The target is a DUF5817 domain-containing protein from an unclassified Methanimicrococcus.

Target sequence: MSWYVFICPKCQSQAQLWQPGHKTVACQKCGAKLQTDSLRFFGPFETQAEAVEKRSVLQAELSQTPGSLSASALTAPVDKEVLIKPIKVKKPQQIILDILKENGTMIVADCEFYCGERGVDGDDFHKILDKLIQAGEVYRPDKGLIALV

Starting nanobody, numbered sequentially along the chain: EVQLVESGGGLVQPGGSLRLSCAASGRIPNIVLMGWYRQAPGKGRELVAGILYGSGRTGYADSVKGRFTISRDNAKNTLYLQMNSLRPEDTAVYYCAFEAMIPVGGTPVFTFYWGQGTLVTVSS

Computed backbone of the complex, before any changes:
Amino acid sequence: MSWYVFICPKCQSQAQLWQPGHKTVACQKCGAKLQTDSLRFFGPFETQAEAVEKRSVLQAELSQTPGSLSASALTAPVDKEVLIKPIKVKKPQQIILDILKENGTMIVADCEFYCGERGVDGDDFHKILDKLIQAGEVYRPDKGLIALV
Amino acid sequence: EVQLVESGGGLVQPGGSLRLSCAASGRIPNIVLMGWYRQAPGKGRELVAGILYGSGRTGYADSVKGRFTISRDNAKNTLYLQMNSLRPEDTAVYYCAFEAMIPVGGTPVFTFYWGQGTLVTVSS
């Protein structure tokens, strides 16, 4: 899935990553709730790391001239519409597996936190984690840690 | 509770030089940007010089290009700012900052770790 970067039009001081799937996004600095169909995006980027590099350049530019919006000559969608694909609802098991795939070995509590951000209830998390361990897809390399087999 | 500790500020005459240093008191995972910022009286905090953690690319505010040099020592986890040909308008509190990305795998959040600041006064 592609990654994008936008600059908050309200505060003009924050660059953030975005992936298609939601109609709104909050600015992590000023808290403004932004309609994604009214945002301009830099991208697409194939990997998170590429998007982070662009975001960090933009953030540095904004920090040199606070309140300015930098134009990018590299890649930018110029139309006002954001192509929003329907998000397939992922099963809780797949959410856990995806988090572990992205992060490697993790503290169980951290994995629970990230899964909670994606709508997996804490009680369900532990039941599903136990099932994944019994199925041989996840293991405990040490006390309080989990990893993909 | 990671703290960044700056040193090297002070009073200097125009045309003089100072070297600022910044060391972290502990580990900061997933750093994406390291930089020196300054805040002059009555103004906002602005980035003066930065290094992208991954690529090592550097960038400078136009007002300091050619006079200031940012560098890092990876073995010592230390960030430096060499300031040459100082001018009265460079008078400000200078802050070291590291920006980190957390959490990984969810919605990324970017957060700054700031130093306490060191005063640089350029005055005849």

All structures and binding outcomes here are computational predictions, and none has been measured.

## Position 100 in CDR3

The first variant, A100→T, is computed to be neutral. Neither alanine nor threonine keeps steady contact with the target, so the added hydroxyl and methyl groups have no obvious partner there. The starting design remains the template, the best design so far and the one each new variant is built on.

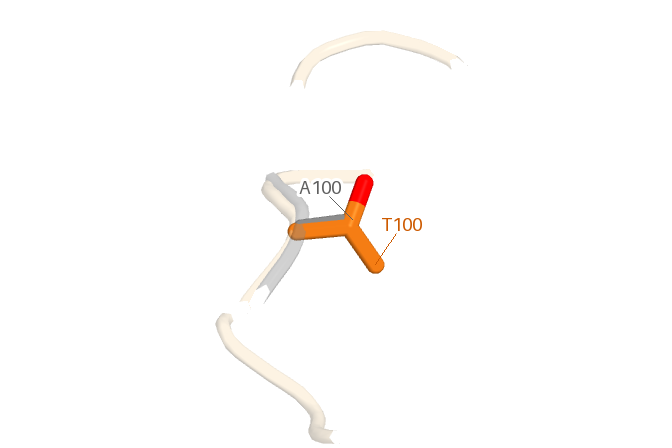
A100→T with the old binder overlaid on the new pose, the old side chain gray and the new one orange, and no target residue (blue in close-ups) near enough to draw. Only one of the repeated predictions is pictured each time, with dashes for its possible hydrogen bonds; the text goes by what most predictions agree on, which may be fewer bonds.

## Position 52 in CDR2

L52→H is expected to hurt. The binder's leucine rests against E53 and S56 on a target helix, while the histidine variant cannot be placed on the target with confidence. A flat, polar ring may fit this spot less well than a branched hydrocarbon, though there is no reliable structure to check. Leucine stays.

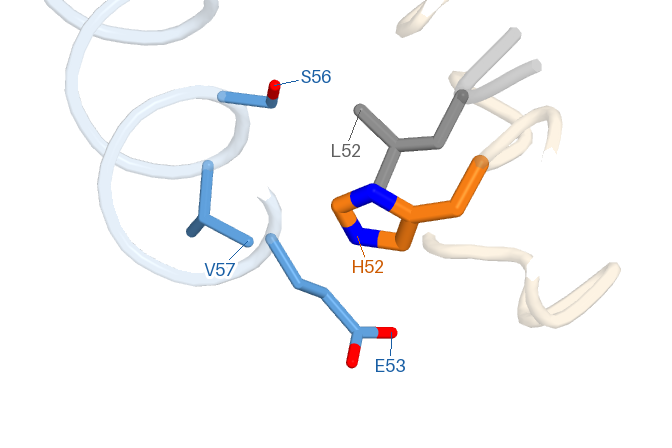
L52→H beside target residues E53, S56 and V57.

## Position 104 in CDR3

V104→D makes no appreciable difference to predicted binding. The binder shifts on the target, but neither valine nor aspartate makes a lasting contact. That probably explains why a new negative charge is tolerated, and the template keeps its valine.

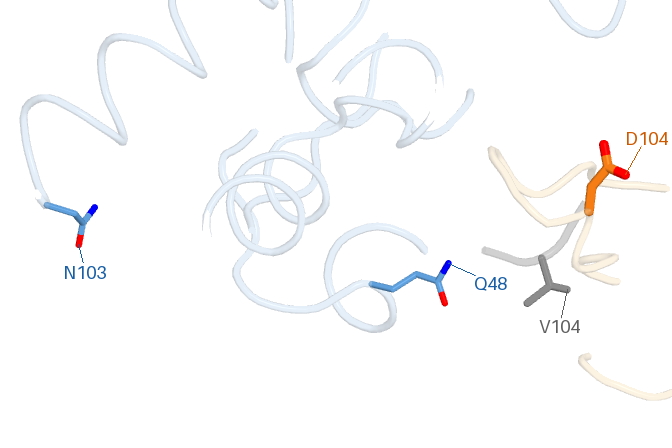
V104→D with target residues Q48 and N103.

## Position 107 in CDR3

T107→S also comes out neutral in the calculation. Threonine only grazes the target's Q28, and serine does the same with one methyl group less. The neighboring P108 loses contact with target L17 at no evident cost. The substitution is not kept.

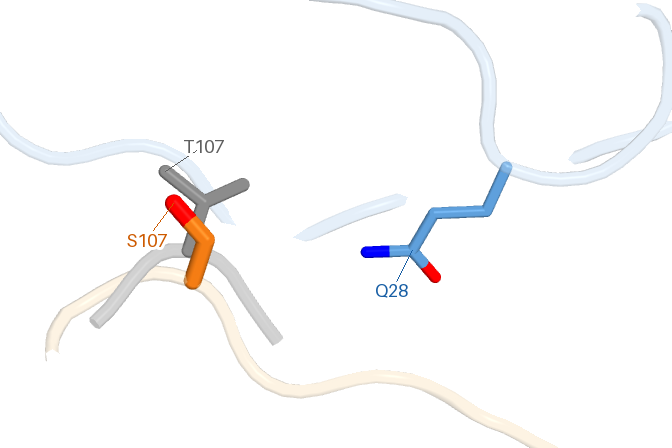
T107→S next to target Q28.

## Position 32 in CDR1

V32→P is computed to be favorable. Proline lies against target V52 just as valine does, but the binder settles into a different position. Its L33 now meets target S56 and A60, and its framework residue Y37 hydrogen-bonds to the backbone of A60.

In exchange, binder L47 gives up its backbone hydrogen bond and packing with target S63, and binder L52 leaves target S56. Proline restricts the backbone, so the gain may come from a loop shape that seats neighboring residues better along the helix. This variant becomes the template.

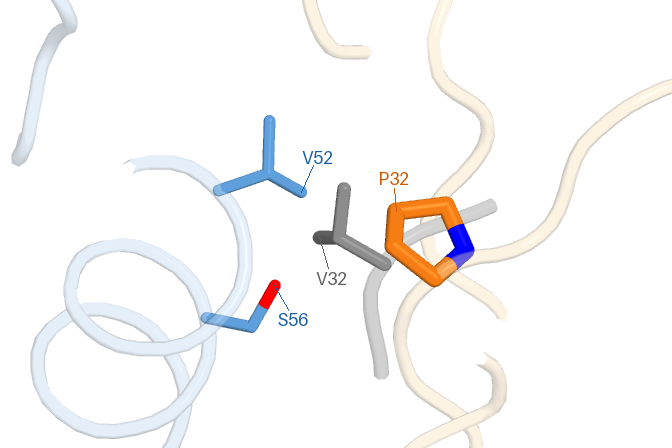
V32→P near target V52 and S56, with the old binder overlaid on the new pose.

## Position 109 in CDR3

V109→L is expected to neither help nor hurt. Both side chains sit against target Q28, and the longer leucine finds no additional partner. Either seems to supply enough surface for this contact, so valine stays.

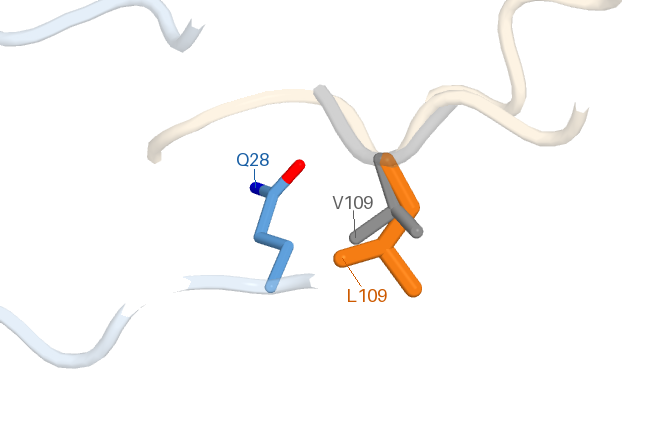
V109→L alongside target Q28.

## Positions 101 and 109

Together, M101→W and V109→S are computed to be unfavorable. The flexible methionine nestles against target V52, whereas the bulky tryptophan only brushes V52 and Q48. Serine likewise makes just a glancing contact with target Q28, where valine fits closely.

Elsewhere, binder P32 gains contact with target S56 and binder E99 hydrogen-bonds to it, while binder T107 loses target L17. Looser packing at either substituted position could explain the result, and their effects cannot be separated. Neither is carried forward.

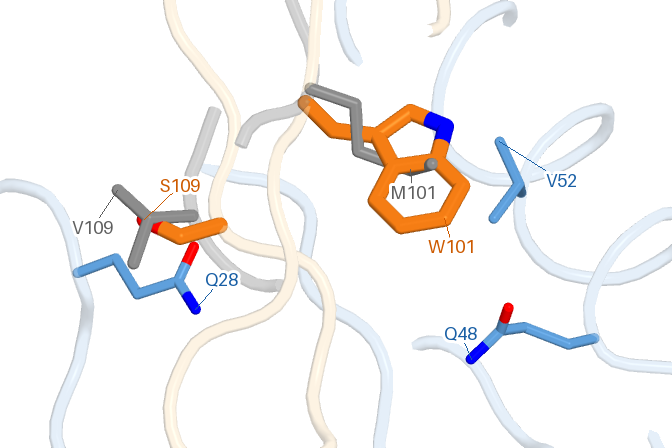
M101→W and V109→S with target Q28, Q48 and V52.

## Position 108 in CDR3

P108→S is expected to hurt severely. In the template, proline contacts target L17 and Q48, and its backbone hydrogen-bonds to target Q28. With serine, the prediction gives no dependable arrangement of the complex. A small polar residue may offer too little nonpolar surface to settle this part of the loop. The template is unchanged.

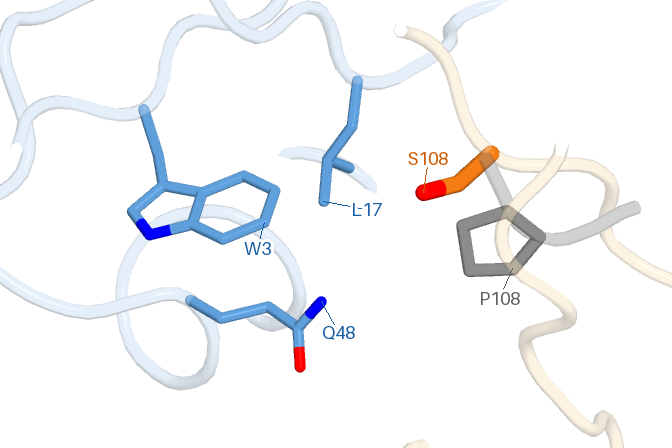
P108→S among target W3, L17 and Q48.

## Positions 102 and 112

The pairing of I102→L with F112→R is computed to be strongly unfavorable. Position 102 has no steady target contact with either residue. F112, however, lays its ring against Q59 and S63 on the target helix, and arginine scarcely reaches them.

The binder also shifts, separating its Y37 from target Q64, its T107 from target L17 and its P108 from target Q48. Trading an aromatic ring for a flexible, charged chain is the likelier cause, although an effect of L102 on loop shape cannot be excluded. Both substitutions are dropped.

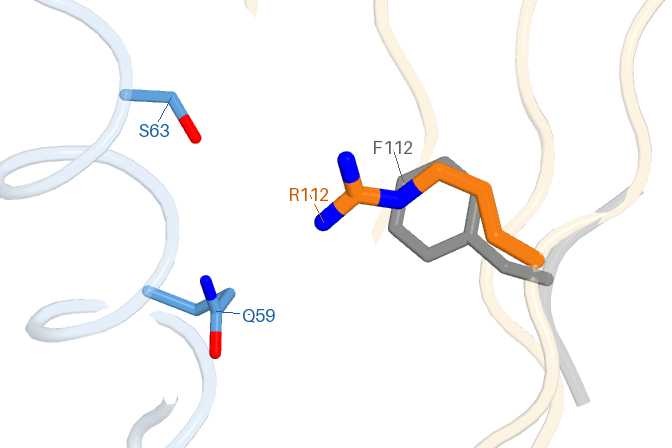
F112→R by target Q59 and S63, with the old binder overlaid on the new pose.

## Position 99 in CDR3

E99→D is expected to help. Glutamate forms a salt bridge with target R55 and leans on target Q59. Aspartate, shorter by one methylene, keeps the salt bridge but loses the Q59 contact, and the backbone of binder F110 gains a hydrogen bond to target Q28.

One plausible reading is that the shorter acid satisfies the arginine while letting CDR3 sit more comfortably. D99 joins P32 in the template.

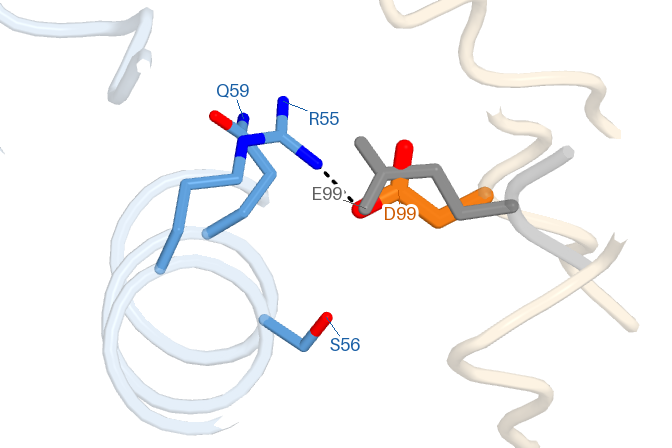
E99→D with target R55, S56 and Q59.

## Positions 53 and 54

Combining Y53→I and G54→L in CDR2 leaves predicted binding essentially unchanged. Binder position 53 makes no steady target contact before or after. Leucine at 54 reaches target A49, V52 and E53, where glycine has no stable contact, and binder L52 picks up target S56 and L74.

The contacts do not explain why this extra packing brings no gain. The template keeps Y53 and G54.

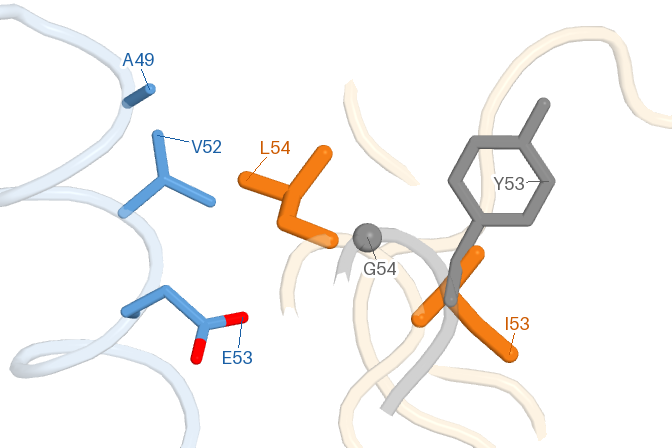
G54→L and Y53→I near target A49, V52 and E53, with the old binder overlaid on the new pose.

## Positions 99 and 112

D99→E with F112→K is expected to hurt a great deal. The salt bridge to target R55 survives, but lysine only skims target S63 and loses the phenylalanine's contact with target Q59. As in the arginine variant, binder Y37, T107 and P108 come away from target Q64, L17 and Q48, respectively.

Returning to glutamate undoes an earlier gain and probably accounts for some of the drop. Still, the same losses appear with both positively charged replacements, suggesting that F112 helps seat the wider interface. The template retains D99 and F112.

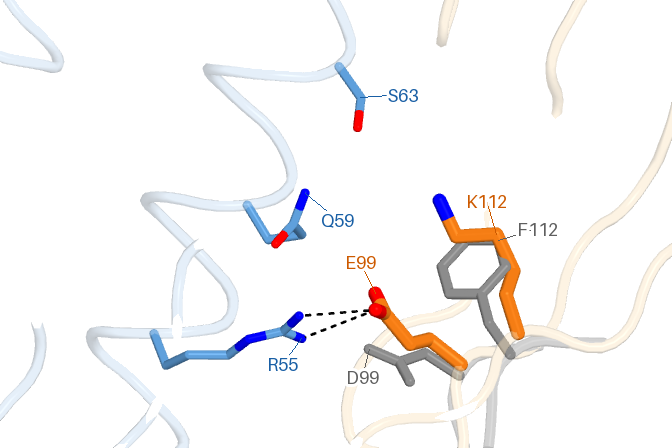
D99→E and F112→K around target R55, Q59 and S63, with the old binder overlaid on the new pose.

## Positions 100 and 108

A variant carrying A100→T and P108→L is computed to be favorable. Position 100 still has no steady contact with the target. Leucine at 108 preserves the backbone hydrogen bond to target Q28 and the packing with target Q48, but loses proline's contacts with target W3 and L17. Binder T107 also leaves L17.

These losses do not explain the improvement. A100→T alone was neutral on an earlier template, which points toward leucine, but P108→L is not tested by itself. The pair does show that proline is dispensable, so serine's trouble may lie in its small size or polarity. Both substitutions enter the template.

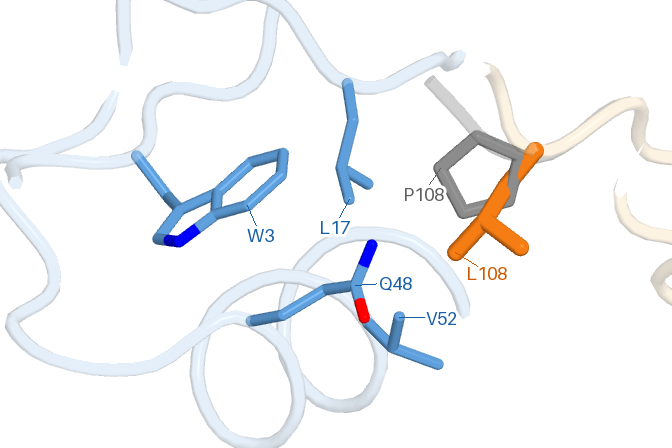
P108→L with target W3, L17, Q48 and V52.

## Positions 108 and 110

Introducing L108→Y and F110→W is computed to be unfavorable. Tyrosine keeps the backbone hydrogen bond to target Q28 but loses leucine's contact with target Q48.

F110 lies against target Q16, L17, V52 and R55, with backbone hydrogen bonds to target Q14 and Q28. Tryptophan retains most of this but loses Q16 and the bond to Q14, and binder V109 parts from Q28. The larger rings may disturb the loop's fit, though neither can be singled out. L108 and F110 stay.

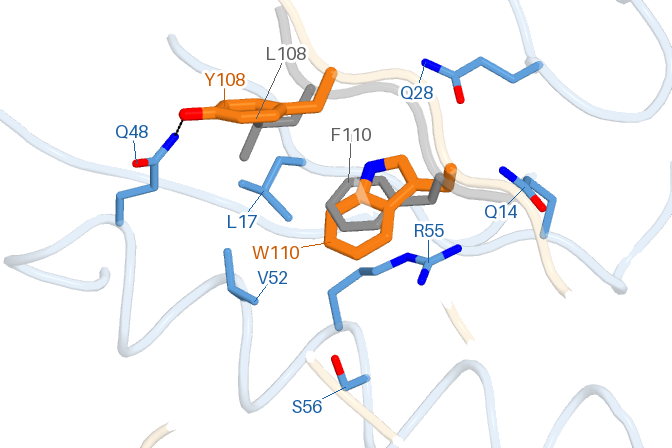
F110→W and L108→Y amid target Q14, L17, Q28, Q48, V52, R55 and S56.

## Position 110 in CDR3

On its own, F110→L is expected to hurt badly. Leucine still touches target Q16 and R55 and keeps the backbone bond to target Q28. It loses the nonpolar contacts with target L17 and V52, along with the bond to Q14. Binder L108 and V109 also let go of target Q48 and Q28.

New hydrogen bonds, from binder R45 to the backbone of target S63 and from binder D99 to target S56, do not compensate. Phenylalanine appears to have the right size and shape to span the target's strand and helix while holding its neighbors in place, and it is retained.

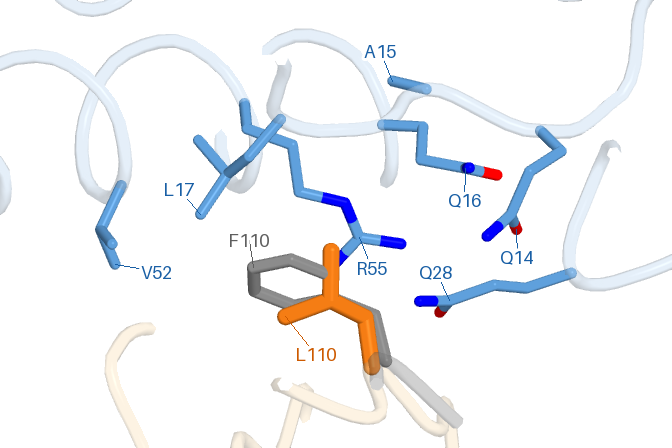
F110→L with target Q14, A15, Q16, L17, Q28, V52 and R55.

## What the target favors

The best design overall carries V32→P, E99→D, A100→T and P108→L. It is predicted to bind far better than the starting nanobody, with a confidently modelled interface.

Final sequence: EVQLVESGGGLVQPGGSLRLSCAASGRIPNIPLMGWYRQAPGKGRELVAGILYGSGRTGYADSVKGRFTISRDNAKNTLYLQMNSLRPEDTAVYYCAFDTMIPVGGTLVFTFYWGQGTLVTVSS

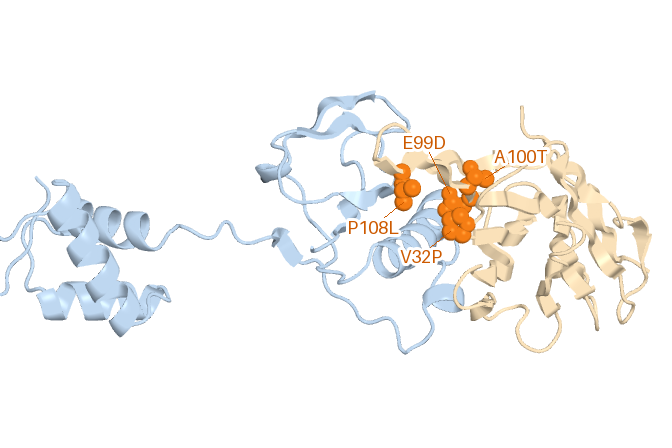
The final complex, with the target pale blue, the binder pale orange and side chains that differ from the start shown as orange spheres.

The predictions favor a CDR3 that links the target's strand around L17, its loop at Q28 and its helix around R55. Phenylalanine at binder position 110 is central, with backbone hydrogen bonds from 108 and 110 securing the loop to Q28. They also favor aspartate at 99 for the salt bridge to R55, leucine at 108 against Q48, and valine or leucine at 109. The evidence for keeping M101 against target V52 and F112 against target Q59 and S63 comes from paired substitutions.

Along the helix, the models prefer proline at binder position 32 and leucine at 52. Framework residues Y37, R45 and L47 extend the interface across the target's A60 to T65 region, though none is varied here.

The predictions argue against histidine at binder position 52, serine at 108 and leucine at 110. Less certainly, they disfavor positive charge at 112 and the bulkier aromatic replacements at 101, 108 and 110. Changes at binder positions 100, 104 and 107, which touch the target little or not at all, have little computed effect on their own, and adding contacts at 54 does not by that fact improve a design.